Student: The target is the AA1-like domain-containing protein from Monosporascus.

Target sequence: MAPPSARANLLVGAVLSLAALSHCEPVSGNLYLVPMEPTTDPTNHIGCLDATGRLTLDDCATFTWEAEAWSGGNLVSAATGNCTVNDENQPTNKDAVYGGDVHALFCSQDTAPDTQFYTINGLDGRLCQGNLRCAWDIPITGKPAPGAQVPVWPFMWGSQQMGVPEGHTQVALFLQ

Starting minibinder: GKIEGTYDVTLRYENKDTGEKFLVVLRFYLENEKDLDEVHEYVQKEMQHPDYDVKIVRIDKIS

This is the structural model for those sequences.
Amino acid sequence: MAPPSARANLLVGAVLSLAALSHCEPVSGNLYLVPMEPTTDPTNHIGCLDATGRLTLDDCATFTWEAEAWSGGNLVSAATGNCTVNDENQPTNKDAVYGGDVHALFCSQDTAPDTQFYTINGLDGRLCQGNLRCAWDIPITGKPAPGAQVPVWPFMWGSQQMGVPEGHTQVALFLQ
Amino acid sequence: GKIEGTYDVTLRYENKDTGEKFLVVLRFYLENEKDLDEVHEYVQKEMQHPDYDVKIVRIDKIS
Repeated sequence: MAPPSARANLLVGAVLSLAALSHCEPVSGNLYLVPMEPTTDPTNHIGCLDATGRLTLDDCATFTWEAEAWSGGNLVSAATGNCTVNDENQPTNKDAVYGGDVHALFCSQDTAPDTQFYTINGLDGRLCQGNLRCAWDIPITGKPAPGAQVPVWPFMWGSQQMGVPEGHTQVALFLQ
Repeated sequence: GKIEGTYDVTLRYENKDTGEKFLVVLRFYLENEKDLDEVHEYVQKEMQHPDYDVKIVRIDKIS
């Protein structure tokens, strides 16, 4: 007999209120990338984000995330500015079955605020975006070459895409 | 931190026509990382409504 699945037990505590998100203290740190297979170990860094939001081996930039009252929060690169996944000038994830039109994470002085980022409070600083899973997609396996700047895409889940394309790695981003 | 535990997932519903908005909190018991992914799937499949934009805005591990 199958054990009772906790994932099947939605314990609905619907609170229909205008309760604002009350925790406003910014969180700052580096954004480290960690492979999600076979398990997500937050200390198993394959690299980090540089100031523009690209995966680099060791040129780690400082990011700040701050919650918004009625949205997720804004992610800011200290050296460049606001981060977004909606910059049309950034490369798309063309290998993906779902999300092939999603643009790479990018941070710049000209980027407008994008408040859809959030973290899972009380877990580990894992960065999430919108209704997407807290998973990201990079087009390499293993660590980037020294000096490389590798695009990082939000992972898009779909019925025909349970993981990343061949040659890609599904990663988590940890704000530490 | 361990994935196993109880989570509150806060959703923002915003009416596409009026802009009226409110929050809904769902509570899940999760065992592993795959279950965390399934929360996002559940929201995308079961919590959508044609009159509202529905977004996850916060997740809290409460135990």

Every structure and effect on binding discussed here is computed rather than measured.

Is the binder's Phe22Val variant a gain or a loss for binding?

Tutor: Seemingly neither; the prediction is a wash. Phe22, on the binder's second strand, only grazes target Trp70, and valine finds no lasting partner, so the ring probably contributes little in this design. The starting sequence remains the current lead.

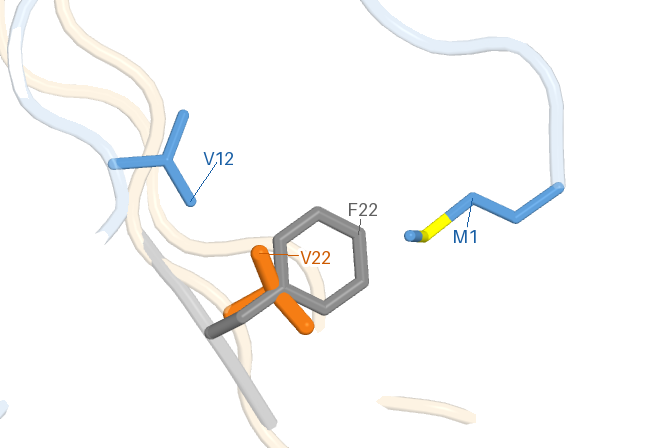
Phe22Val with target Met1 and Val12, the old binder overlaid on the new pose, shows the old side chain in gray, the new in orange and the target in blue. In every panel, a dashed line is a polar contact in that particular model; some don't hold up in repeat predictions, and the text doesn't count them.

Student: Briefly: Glu31Leu/Glu33Ser/Glu41Ile and binding?

Tutor: Predicted to impair it greatly. On the binder's helix, Glu33 gives up a salt bridge to target Arg126 and a hydrogen bond to target Thr40, while position 41 leaves target Trp157. The new loop leucine merely brushes target Asn9, and the binder shifts. Losing the charge pair is a plausible cause, though untested alone.

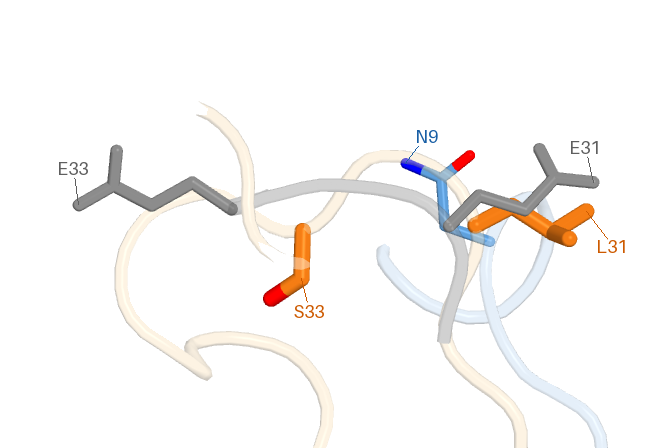
Glu33Ser and Glu31Leu with target Asn9, the old binder overlaid on the new pose.

Student: Is Val25Thr predicted to be the better binder?

Tutor: Yes, predicted better, and it becomes the current lead. Threonine keeps valine's strand-friendly branching and adds a hydroxyl. This second-strand position goes from brushing target Gly13 to brushing Val15 as well, which is too little to explain the gain.

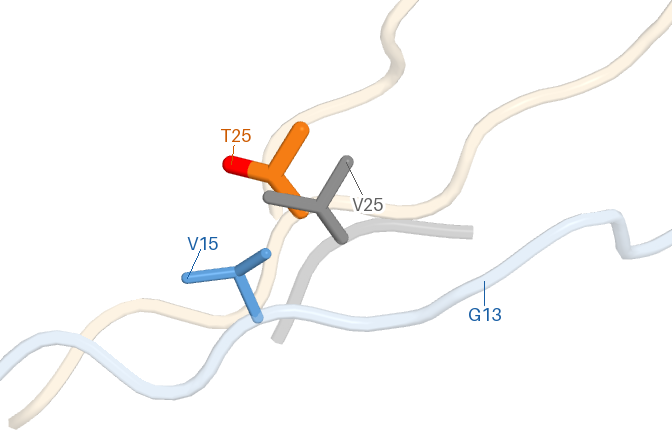
Val25Thr with target Gly13 and Val15.

Student: Would Gly1Leu/Asp35Tyr/Lys61Met be expected to raise or lower binding?

Tutor: Lower it sharply, most likely. Leu1 gains packing against target Pro42 and Leu123, Tyr35 meets target Arg7, and Met61 keeps the lysine's contacts. Elsewhere, binder Leu36 leaves target Ile120 and binder His40 loses its hydrogen bond to target Tyr118, which may outweigh the additions.

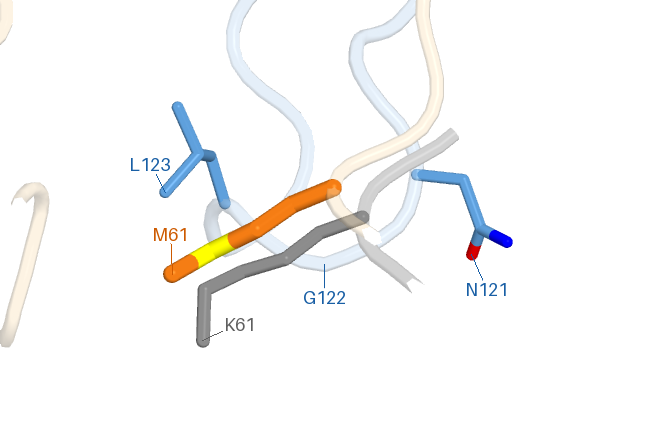
Lys61Met with target Asn121, Gly122 and Leu123.

Student: Judge Lys2Arg/Leu23His/Glu33Leu: does predicted binding drop?

Tutor: Yes, steeply, and the binder cannot be placed reliably. In the current lead, Leu23 pairs its backbone with target Ser17 and rests against target Leu21 and Trp70. The more polar histidine may suit that patch poorly, and Leu33 cannot form a salt bridge with target Arg126.

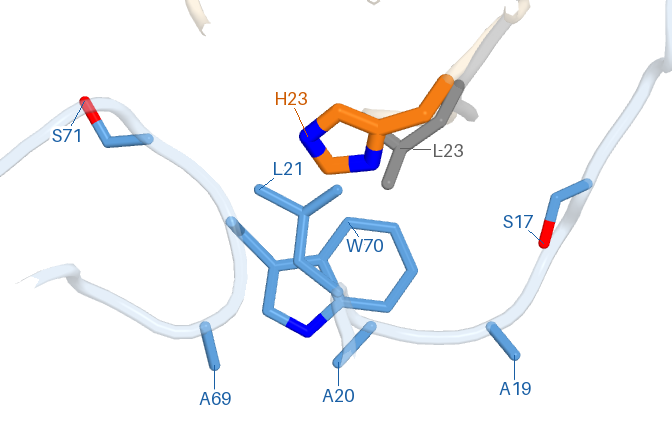
Leu23His overlaid on the earlier pose, with target Ser17, Leu21 and Trp70.

Student: Is Leu23Ile/Thr25Ile/Arg58Asn a gain or a loss?

Tutor: A large predicted loss. Ile23 keeps target Trp70 but loses Leu21 and the Ser17 backbone bond. Ile25 makes only glancing contact, and third-strand Asn58 gives up the arginine's hold on target Leu21 and Ser22. The blame cannot be divided among them.

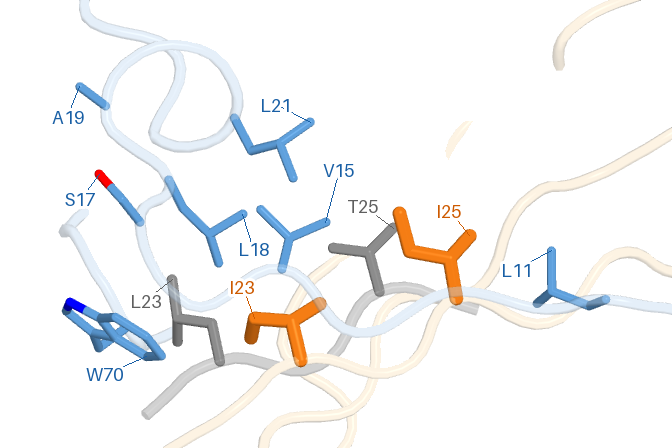
Leu23Ile and Thr25Ile with target Val15, Ser17, Leu21 and Trp70.

Student: Briefly: Gly1Phe/Lys21Glu/Leu23Val and binding?

Tutor: Predicted to impair it severely. Lys21 lies against target Trp70, whereas glutamate has no stable contact. The shorter Val23 loses target Leu21 and the Ser17 backbone bond. Phe1 adds packing on target Thr40, Pro42, Leu123 and Phe174, apparently without compensating.

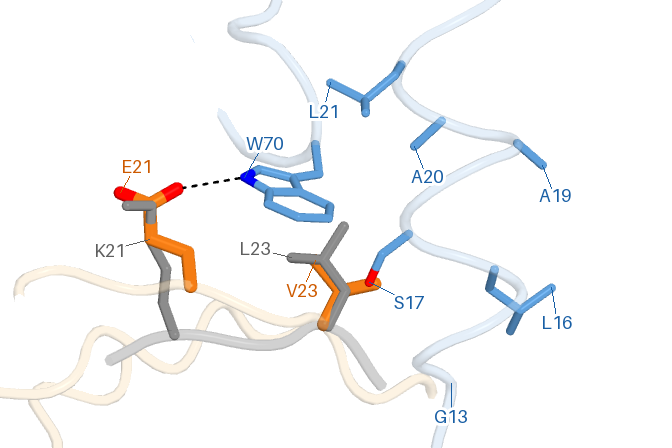
Leu23Val and Lys21Glu with target Ser17, Leu21 and Trp70.

Student: Is Asp37Asn/Ile56Val predicted to bind better?

Tutor: Yes, and both replacements enter the current lead. Helix position 37 goes from grazing target Arg133 to resting on target Trp157. Third-strand Val56 keeps its packing on target Tyr118 and backbone bond to Asn131, and now also nestles against Asn131 and Leu132. The smaller side chain may seat more closely, but neither replacement is tested alone.

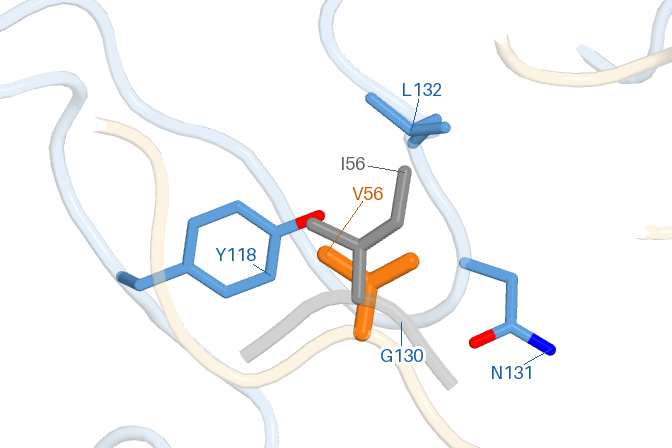
Ile56Val with target Tyr118, Asn131 and Leu132.

Student: Relative to the current lead, should Leu23Phe/Glu33Phe/Glu38Arg raise or lower binding?

Tutor: It is expected to lower it greatly, with no trustworthy bound arrangement. Binder Glu33 and Glu38 form salt bridges with target Arg126 and Arg7, which neither replacement can reproduce. Phenylalanine may also crowd the leucine's site among target Ala20, Leu21 and Trp70.

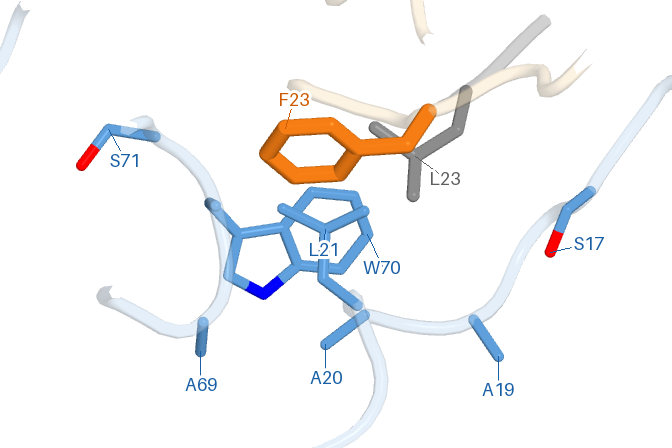
Leu23Phe overlaid on the earlier pose, with target Ala20, Leu21 and Trp70.

Student: Judge Val57Ile: does binding drop?

Tutor: Yes, predicted binding drops. This third-strand residue keeps target Ser71 but trades Leu21 for Trp70. Binder Leu23 and Thr25 lose their backbone bonds to target Ser17 and Val15, suggesting that the added carbon disturbs the second strand's pairing.

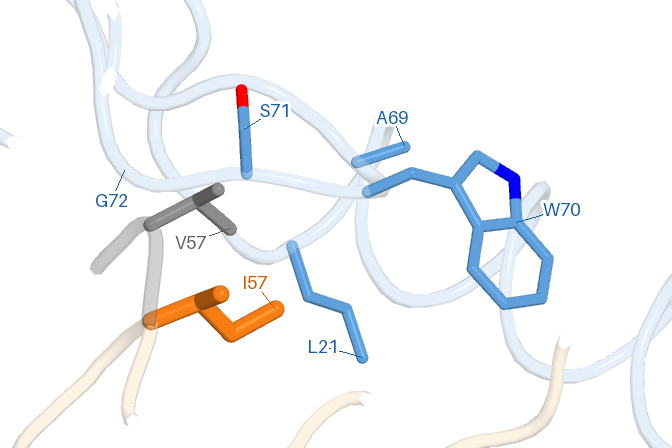
Val57Ile with target Leu21, Trp70 and Ser71.

Student: Is His40Asn/Val43Ile/Ile59Met a gain or a loss?

Tutor: A predicted gain, making it the current lead. On the helix, position 40 still rests on target Leu132 and position 43 still skims it. Third-strand Met59 keeps target Tyr118, Ile120 and the Asn121 backbone bond, but leaves Leu132. These contacts do not explain the improvement.

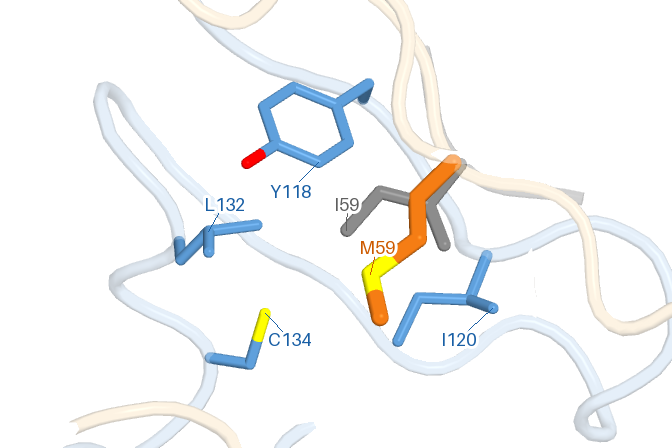
Ile59Met with target Tyr118, Ile120 and Leu132.

Student: Briefly: Leu23Met/Glu31Asp/Asp35Leu and binding?

Tutor: Essentially no predicted effect, so the current lead stays. Flexible, nonpolar Met23 still reaches target Leu21 and Trp70, which may suffice even without Ala20 and the Ser17 backbone bond. Binder Asp31 and Leu35 only skim the target around Arg7.

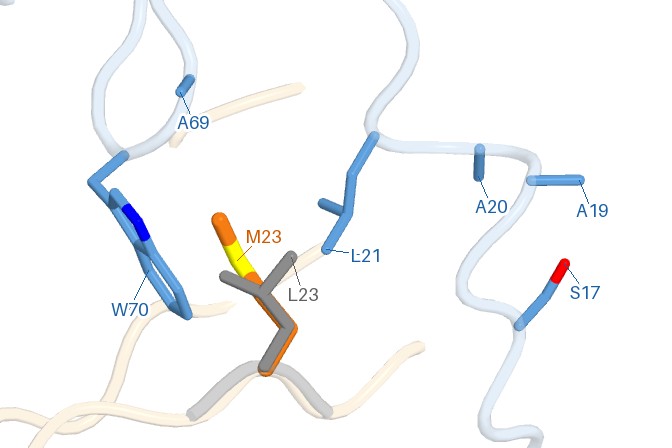
Leu23Met with target Ser17, Leu21 and Trp70.

Student: Is Tyr7Leu/Phe22Asn predicted to be the better binder?

Tutor: No, predicted far worse. First-strand Tyr7 lies against target Ile120, which leucine hardly reaches. In the current lead Phe22 covers target Leu16 and Leu18, which polar asparagine only brushes. Either loss of nonpolar packing could matter; the earlier tolerance of Val22 comes from a design lacking those leucine contacts.

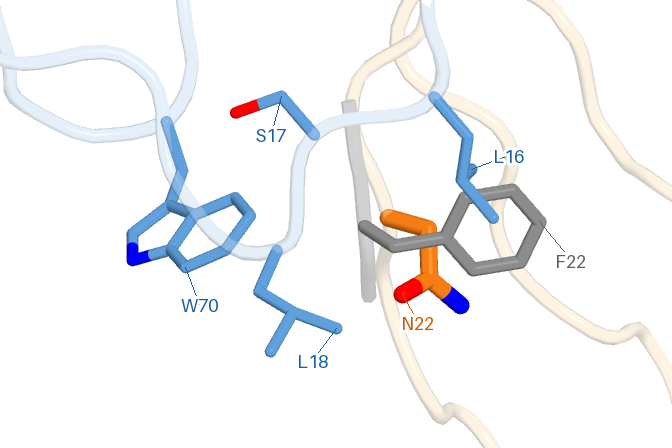
Phe22Asn with target Leu16 and Leu18.

Student: Would Glu38Trp/Glu41Gln/Arg58Phe be expected to raise or lower binding?

Tutor: Neither; predicted binding is about unchanged, and the current lead stays. Trp38 gains packing on target Pro3 and Arg7, while binder position 41 remains unengaged. Phe58 exchanges target Leu21 for Ala19, His23, Ala67 and Ser71. The extra aromatic contact brings no evident net benefit.

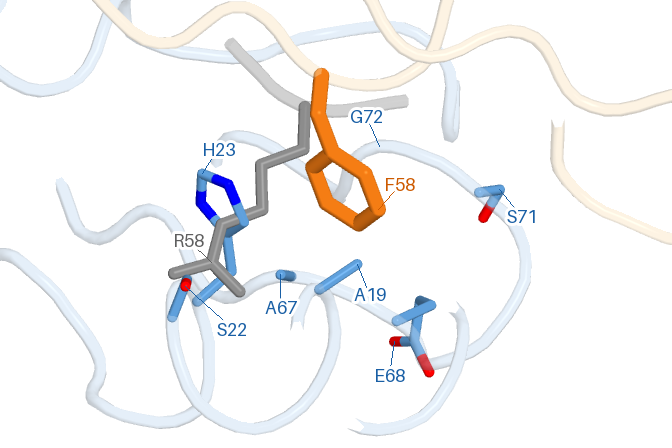
Arg58Phe with target Ala19, His23, Ala67 and Ser71.

Student: Judge Glu33Leu/Val56Phe: does binding drop?

Tutor: Yes, heavily in the prediction. Leu33 loses target Met36 and the Arg126 salt bridge. Phe56 keeps valine's packing partners but loses the backbone bond to target Asn131, and the binder moves. Lost charge, excess bulk or both could be responsible.

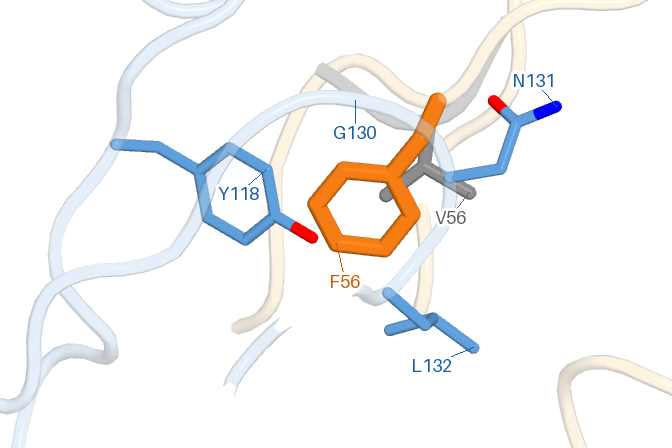
Val56Phe with target Tyr118, Asn131 and Leu132.

Student: Is Lys21Pro/Asn37Asp/Glu38Lys a gain or a loss?

Tutor: A predicted wash, so it is not kept. Pro21 still meets target Trp70, Asp37 still meets target Trp157, and position 38 still only grazes target Arg7. Tolerating aspartate again hints that Val56 matters more than Asn37 in their joint gain, though the accompanying replacements leave doubt.

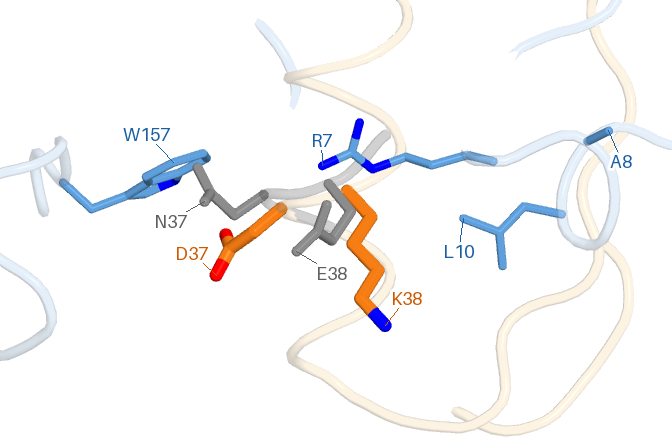
Glu38Lys and Asn37Asp with target Arg7 and Trp157.

Student: Which design is best overall?

Tutor: The one carrying Val25Thr/Asp37Asn/His40Asn/Val43Ile/Ile56Val/Ile59Met. It is predicted to bind far better than the start, with a confidently modelled interface.

Its sequence: GKIEGTYDVTLRYENKDTGEKFLVTLRFYLENEKDLNEVNEYIQKEMQHPDYDVKVVRMDKIS

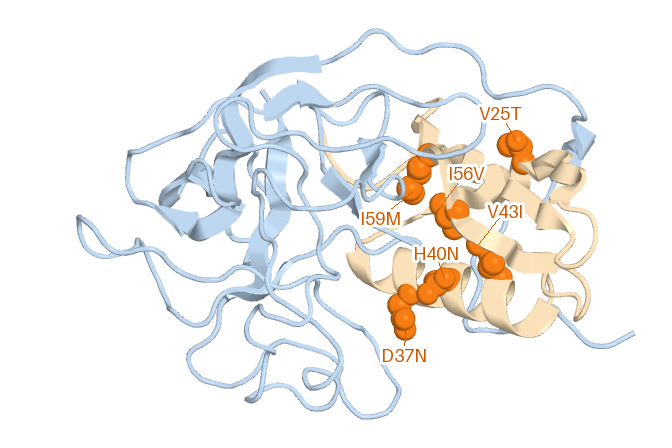
The final complex, with the target pale blue, the binder pale orange and side chains that differ from the start as orange spheres.

Student: What does this target want from a binder?

Tutor: The predictions favor backbone hydrogen bonds supported by well-fitted nonpolar side chains. Binder positions 23, 25 and 29 pair with target Ser17, Val15 and Asn9, position 56 bonds to target Asn131, and positions 59 and 61 pair with target Asn121.

On the binder's second strand, they favor threonine at 25, and leucine or methionine at 23 against target Leu21 and Trp70. On the third, they favor compact valines at 56 and 57, with a nonpolar residue such as Met59 against target Tyr118 and Ile120. Binder Tyr7 and Phe22 seem worth keeping for their packing. So does Glu33, opposite target Arg126: every variant replacing it fares far worse, although none changes it alone.

The predictions argue against enlarging binder position 57 and, less certainly, against a ring at 56 or aromatic and beta-branched residues at 23. Adding bulky groups at the binder's amino terminus makes new contacts but does not rescue variants that lose established ones.